# Fitting a nanobody to a DUF4325 protein

The surface this nanobody covers is a short, mostly hydrophobic strand, the loops around it and the edges of nearby helices. It belongs to a DUF4325 domain-containing protein from Streptococcus suis. Every structure here comes from a prediction model, and every outcome from comparing computed interfaces, so nothing has been measured.

Target sequence: MITIRLNFKKSLIAISGREFGKDVYRNQIRNYLVGNEPVSLEFPDNIEAVASSFPQGLFSEELEKIGYEGVRKKYSVHSNVDGFVENFWESFE

Starting nanobody: QVQLVESGGGLVQAGGSLRLSCAASGATFSSLAITWFRQAPGKEREFVAAVGPDGSYTTYLPSVKGRFTISRDNAKNTVYLQMSSLKPEDTAVYYCGGLRGRISRDADDIAYWGQGTQVTVSS

This is the structural model for those sequences.
Amino acid sequence: MITIRLNFKKSLIAISGREFGKDVYRNQIRNYLVGNEPVSLEFPDNIEAVASSFPQGLFSEELEKIGYEGVRKKYSVHSNVDGFVENFWESFE
Amino acid sequence: QVQLVESGGGLVQAGGSLRLSCAASGATFSSLAITWFRQAPGKEREFVAAVGPDGSYTTYLPSVKGRFTISRDNAKNTVYLQMSSLKPEDTAVYYCGGLRGRISRDADDIAYWGQGTQVTVSS
Repeated sequence: MITIRLNFKKSLIAISGREFGKDVYRNQIRNYLVGNEPVSLEFPDNIEAVASSFPQGLFSEELEKIGYEGVRKKYSVHSNVDGFVENFWESFE
Repeated sequence: QVQLVESGGGLVQAGGSLRLSCAASGATFSSLAITWFRQAPGKEREFVAAVGPDGSYTTYLPSVKGRFTISRDNAKNTVYLQMSSLKPEDTAVYYCGGLRGRISRDADDIAYWGQGTQVTVSS
């Protein structure tokens, strides 16, 4: 299990956008991956919501490699914000 | 490339209502999150309310929550701020700001600004 604590500017409240998602993957996730090991992504408390295009950008390279079902099996998402995890995965679909 | 134009400001008595509009031209409006800030004389710009690009996510300054409502009509490239139960403390120049795909409470993060519209609430 690899745990990645995602980092965002403290002034940000919500994130969206496919290109921003791709940048977060490249800058904060890709270099920490170990083979097919499961990954836990931890979002900081200041991020209250994501839009549908952000998760699709975040996982765009992984989707090409392991598909939608593979991403859902490999990645878990954690947040202290009520409802965030459900919103994240609903936005991805 | 994106131009934002506010309208709807004016003079209103305390307890009254105003609706501000933020109209966009030039660029793809639907990719922008729109945030209203306000600035009273001698103060820094203060976050008021924001709406995400598709309109599904909104957030408010606690002191205006329940009194102000932000909404958007992407067919008209316009965001609205409905202000009700106005107080003298709401007196400020109101600015709409645009940021691709992100909402921030920090005015320095905003990419596109309108010119501002004056709201004056008299007692």

Residues are numbered sequentially along each chain, without an antibody numbering scheme. The nanobody's CDR3 loop runs along the target from Ser11 to Ser16, pairing backbone with backbone, while CDR2 lies near target Glu48 and Ala49. Each trial is compared with the baseline, the best design so far.

## Where CDR3 meets the target's Ser11 loop

The first trial, S104K, is expected to hurt binding. Ser104 in CDR3 hydrogen bonds to both the backbone and the side chain of target Ser11. With lysine, the nanobody can no longer be placed reliably, so there are no new contacts to interpret. A long, charged side chain may be a poor substitute for a hydroxyl working at close range.

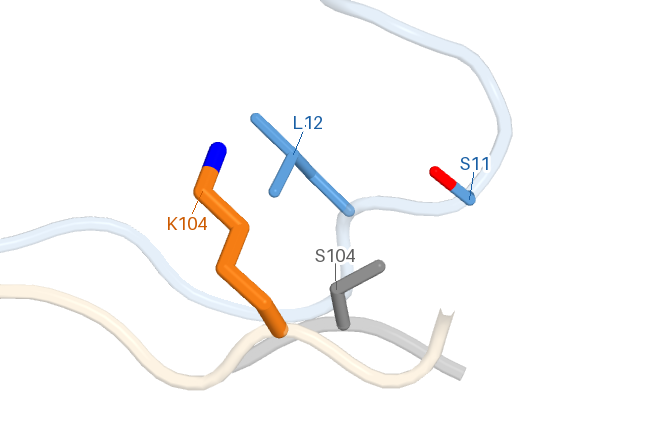
S104K is laid onto the earlier design's pose, with the old side chain in gray, the new one in orange, and target Ser11 and Leu12 in blue. Only one of the repeated predictions is pictured each time, with dashes for its possible hydrogen bonds; a bond that most other predictions lack is treated as absent in the text.

Next door, R105Y reduces predicted binding. The binder's Arg105 pairs its backbone with target Ser11, rests against Ile13 and forms a salt bridge with Glu48. The tyrosine variant has no dependable pose, perhaps because a rigid ring cannot fit where a flexible chain does.

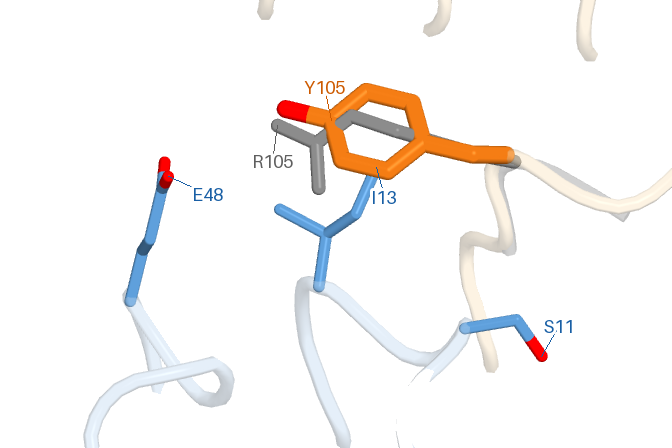
R105Y is shown with target Ser11, Ile13 and Glu48.

## CDR2 beside target Glu48

T59R leaves predicted binding unchanged. Thr59 in CDR2 only grazes target Ile13 and Glu48, whereas arginine lies against both and forms a salt bridge with the glutamate. The cost of desolvating the charges may cancel their attraction, and threonine stays.

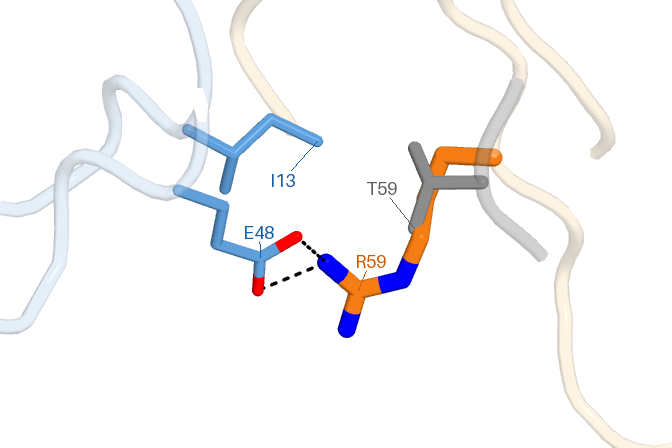
T59R appears beside target Ile13 and Glu48.

Y57F performs about as well as the baseline in silico. The binder's Tyr57 contacts target Ala14 and Ala49 and hydrogen bonds to Glu48. Phenylalanine gives up that bond but covers Ile13, Ala14, Glu48 and Ala49, which suggests that the hydroxyl is dispensable. The baseline stays as it is.

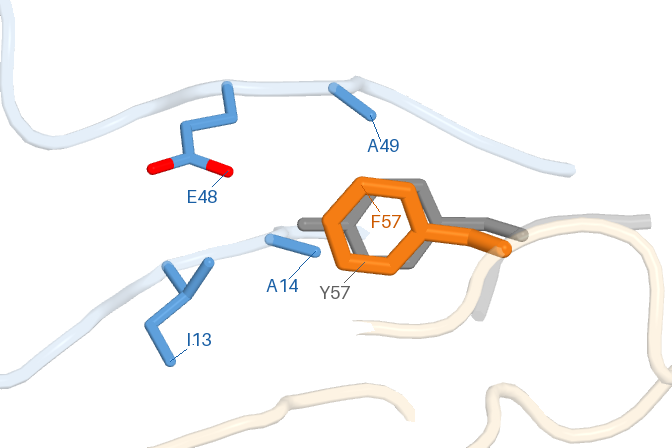
Y57F is drawn with target Ile13, Ala14, Glu48 and Ala49.

## Along the length of CDR3

R102W underperforms in silico. Arg102 in CDR3 leans on target Leu12 and Phe20. Those hydrophobic neighbors might seem to suit tryptophan, yet the variant yields no trustworthy pose. Its broad ring may be too bulky so close to the paired backbones.

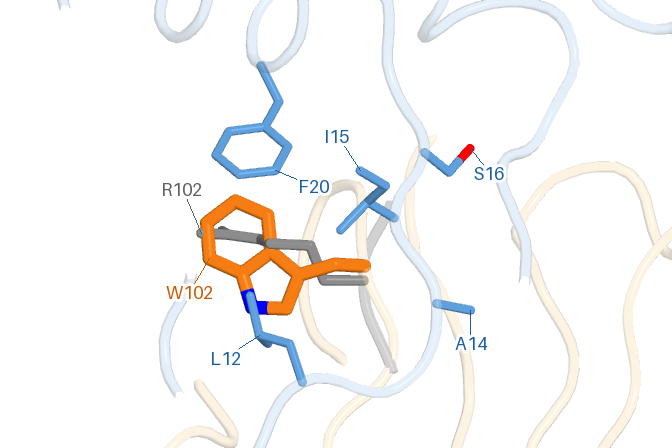
R102W is shown against target Leu12, Ala14, Ile15, Ser16 and Phe20.

Predicted binding is reduced by D109T. The binder's Asp109 lies against target Lys9, forms a salt bridge with it and hydrogen bonds to Ser11. Threonine leaves the nanobody's placement uncertain, plausibly because it has no negative charge to offer the lysine.

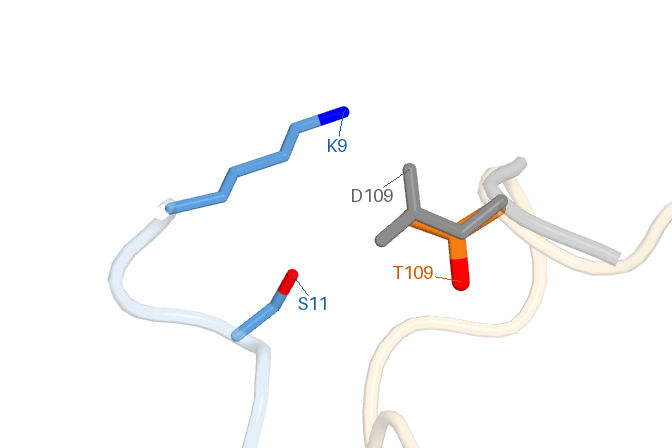
D109T is pictured with target Lys9 and Ser11.

S104W is expected to hurt. In place of the binder serine's hydrogen bonds to target Ser11, tryptophan gives no reliable arrangement. Lysine and tryptophan differ greatly in chemistry, so their size, or the missing hydroxyl, is the likely common problem.

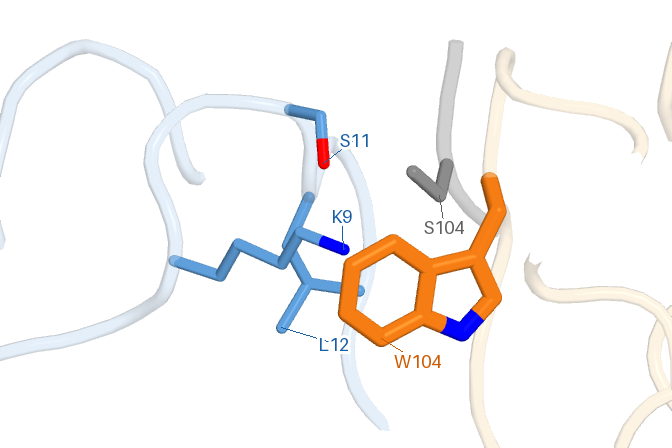
S104W appears with target Lys9, Ser11 and Leu12.

The paired substitution G101Q+D109W reduces predicted binding. In the baseline, Gly101 bonds through its backbone to target Ser16, and Asp109 engages target Lys9 and Ser11. The variant's pose is too uncertain to read. Losing the aspartate is a reasonable suspect after D109T, but this trial cannot separate the substitutions.

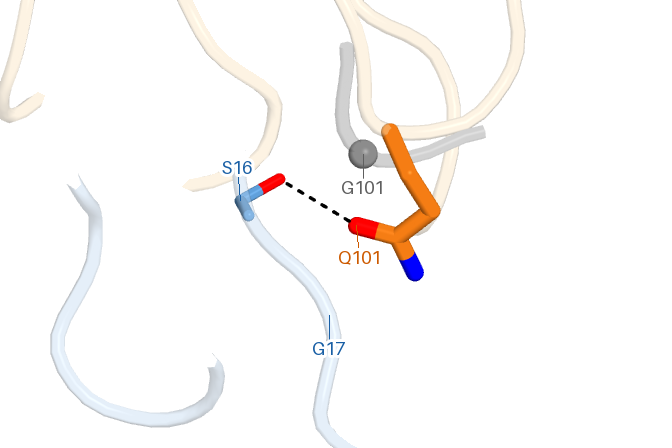
G101Q is shown near target Ser16 and Gly17.

## Around target Ile13

With T59Y, predicted binding is unchanged. Tyrosine makes fuller contact with target Ile13 and Glu48 than the binder's threonine does, and is not kept. Since arginine behaves similarly, extra contact from this position seems to be worth little.

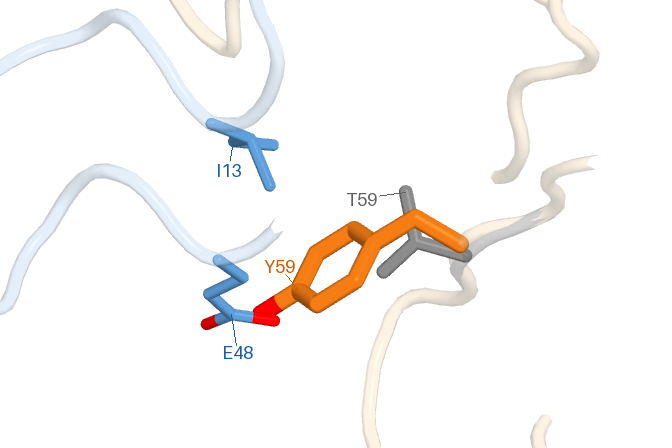
T59Y is drawn beside target Ile13 and Glu48.

R105S comes out level with the baseline in silico. Serine loses arginine's contact with target Ile13 and its salt bridge to Glu48, but retains the backbone pairing with Ser11 and adds a side-chain hydrogen bond to that residue's backbone. The salt bridge therefore looks optional, and the trouble with R105Y more likely lies in the ring's shape. The binder keeps Arg105.

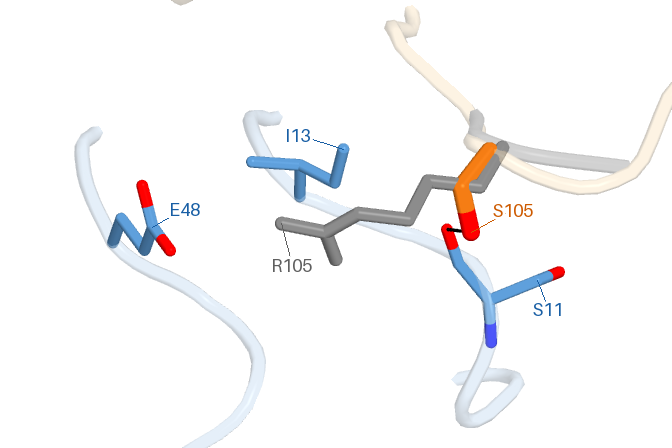
R105S is pictured with target Ser11, Ile13 and Glu48.

I103F is expected to hurt binding. Ile103 sits at the center of the CDR3 pairing, with its backbone bonded to target Ile13 and Ala14 and its side chain nestled against them. Phenylalanine produces no convincing pose. Both residues are hydrophobic, so shape is probably what matters here.

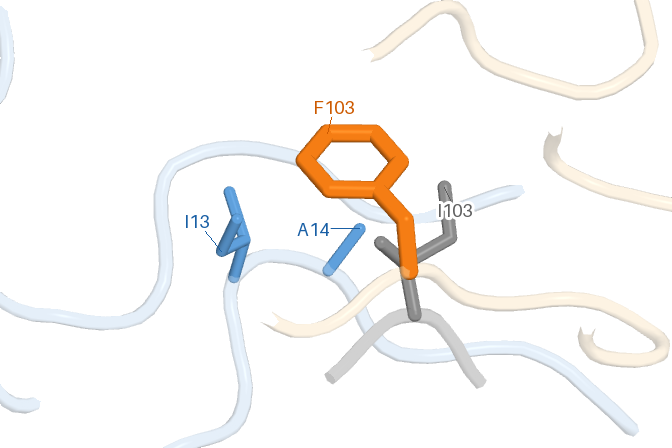
I103F is shown with target Ile13 and Ala14.

## Between target Ser16 and Ala51

R102G improves predicted binding by a large margin. Arginine's contacts with target Leu12 and Phe20 disappear, and the glycine backbone hydrogen bonds to Ser16. Elsewhere, binder Pro53 reaches target Ser52 and binder Tyr57 reaches target Ala51, while Gly101 and Ser104 in CDR3 lose part of their hydrogen bonding to target Ser16 and Ser11, respectively.

Glycine has no side chain and allows unusual backbone angles, so it may let the loop settle more comfortably against the strand. This design becomes the baseline.

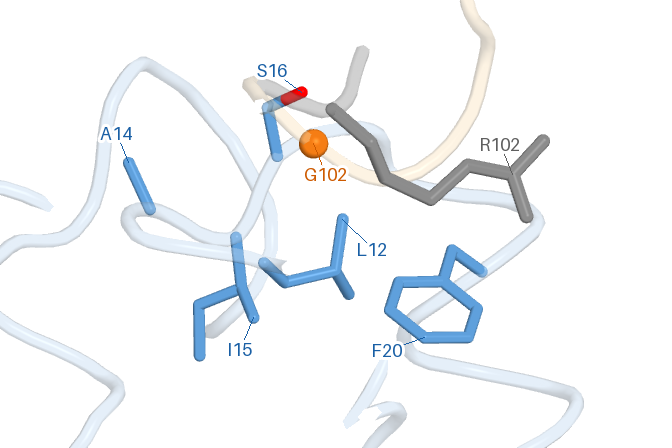
R102G appears with target Leu12, Ala14, Ile15, Ser16 and Phe20.

S56Y makes no appreciable difference to predicted binding. Ser56 in CDR2 just brushes target Ala51, and tyrosine finds no lasting contact at all. The position appears peripheral, and serine remains.

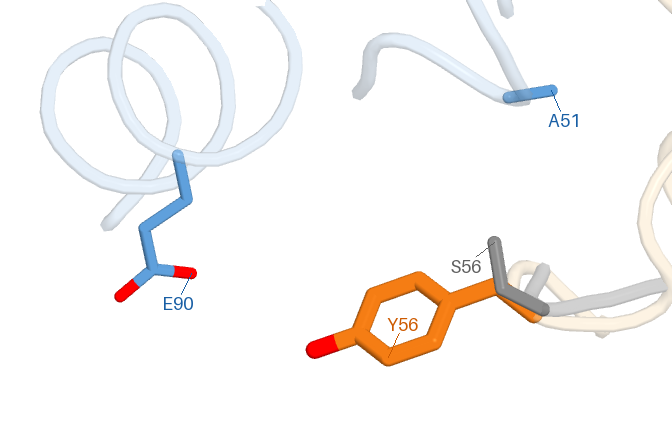
S56Y is drawn with target Ala51 and Glu90.

G52L outperforms the baseline in silico. Gly52 in CDR2 hardly reaches target Ala51, but leucine fits against Ala14, Val50 and Ala51, probably filling a hydrophobic gap. The binder's framework residue Phe47 now meets target Ile13, and its Asp54 touches target Ala51 and hydrogen bonds to the backbone of Ser52.

Some packing is lost, from binder Pro53, Tyr57 and Asp109 to target Ser52, Ala51 and Lys9, respectively. Leu52 joins Gly102 in the baseline.

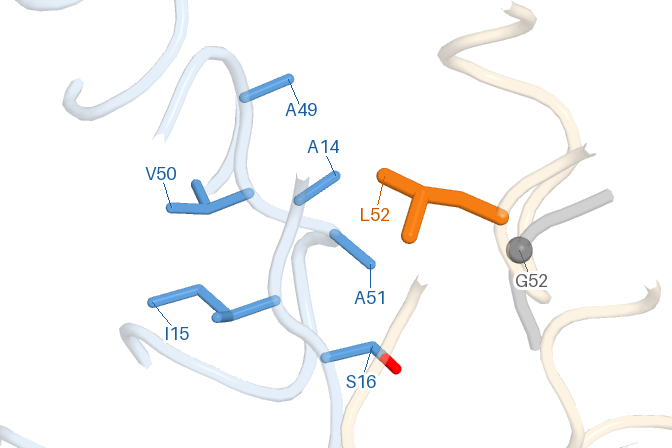
G52L is shown among target Ala14, Ile15, Ser16, Ala49, Val50 and Ala51.

L52V sharply reduces predicted binding, so leucine stays. Valine holds on to target Ala51 but loses Ala14 and Val50. Binder Asp54 also stops packing against Ala51, and the backbones of binder Arg100 and Gly102 lose their hydrogen bonds to target Ser16. Shorter and branched nearer the backbone, valine apparently cannot span the gap, with effects that reach CDR3.

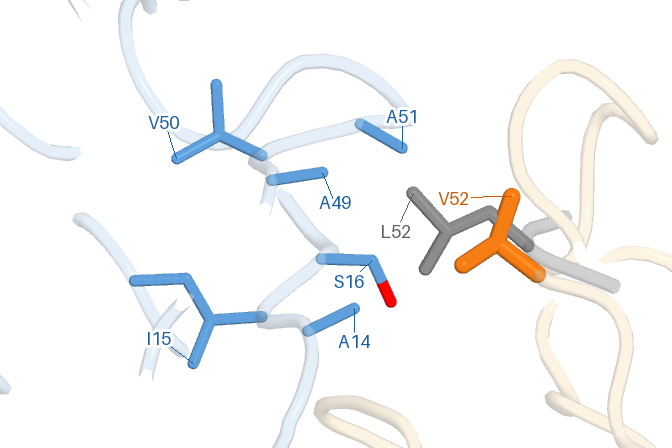
L52V is pictured among target Ala14, Ile15, Ser16, Ala49, Val50 and Ala51.

## The strand's flanks at target Glu48 and Phe20

Y57F+G101E is expected to help. Binder Phe57 keeps tyrosine's packing against target Ile13, Ala14, Glu48 and Ala49, without the hydrogen bond to Glu48. Binder Glu101 preserves the backbone pairing with target Ser16 and adds contact with Phe20, while binder Ser104 loses its bond to the backbone of target Ser11.

Y57F alone is neutral in the starting design, which hints at a contribution from Glu101, but neither substitution is isolated on this baseline. Both are carried forward.

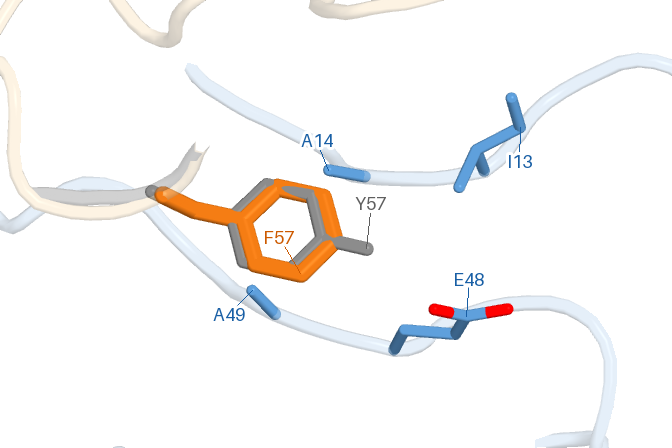
Y57F appears with target Ile13, Ala14, Glu48 and Ala49.

G102Y underperforms badly in silico. Tyrosine trades glycine's backbone hydrogen bond to target Ser16 for contact with Leu12, Ile15 and Phe20. Binder Glu101 gains packing and hydrogen bonds at Ser16, but in CDR2, Leu52, Pro53 and Asp54 lose contact with target Val50, Ser16 and Ala51, respectively.

Together with the arginine and tryptophan results, this suggests that bulk at position 102 disturbs how the nanobody sits. Glycine is retained.

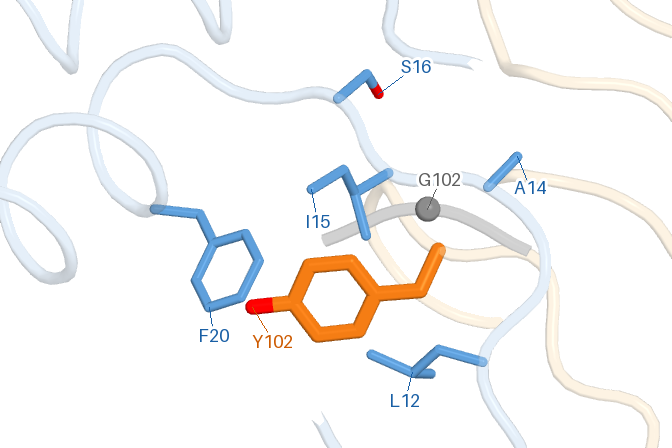
G102Y is drawn against target Leu12, Ala14, Ile15, Ser16 and Phe20.

After E101M, predicted binding is about the same. Methionine maintains the backbone pairing with target Ser16 and the contact with Phe20, and it also reaches Leu12. Binder Arg105 gains packing against target Ser11. The negative charge at position 101 seems unnecessary, but the added contacts bring no clear benefit, and glutamate stays.

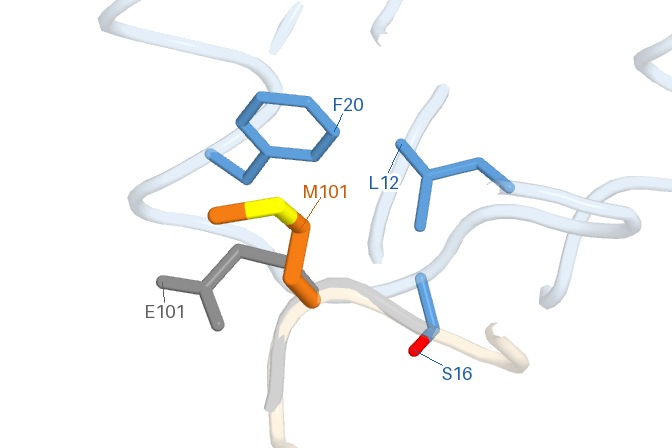
E101M is shown with target Leu12, Ser16 and Phe20.

## The whole interface

The best design overall carries G52L+Y57F+G101E+R102G. It far outperforms the starting nanobody in silico, and its interface is predicted with confidence.

Final nanobody: QVQLVESGGGLVQAGGSLRLSCAASGATFSSLAITWFRQAPGKEREFVAAVLPDGSFTTYLPSVKGRFTISRDNAKNTVYLQMSSLKPEDTAVYYCGGLREGISRDADDIAYWGQGTQVTVSS

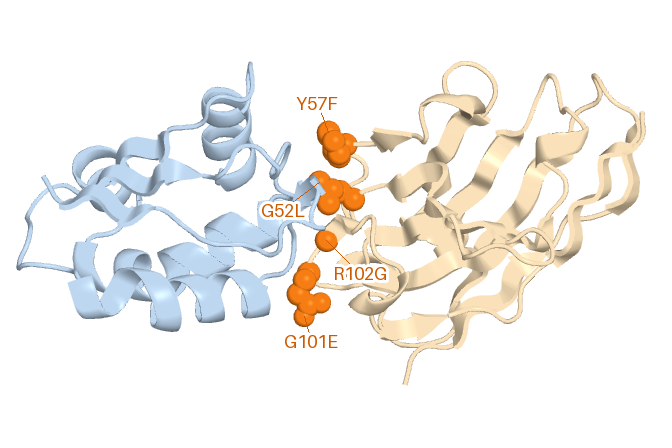
The final complex shows the target in pale blue and the binder in pale orange, with side chains that differ from the start as orange spheres.

The predictions favor a CDR3 whose backbone, from Arg100 to Arg105, can hydrogen bond along target Ser11, Ile13, Ala14 and Ser16. That fit is best served by glycine at binder position 102, isoleucine at 103 and a small, polar serine at 104, with aspartate at 109 facing target Lys9. Position 101 accepts glutamate or methionine reaching toward target Phe20, and 105 accepts arginine or serine.

In CDR2, they favor leucine at 52, long enough to span target Ala14, Val50 and Ala51, alongside an aromatic ring at 57, with or without a hydroxyl. Larger residues at 56 and 59 offer no predicted gain, and salt bridges to target Glu48 appear to matter little. The changes to avoid are aromatic rings at binder positions 102 through 105, lysine at 104, loss of the aspartate at 109 and shortening Leu52 to valine.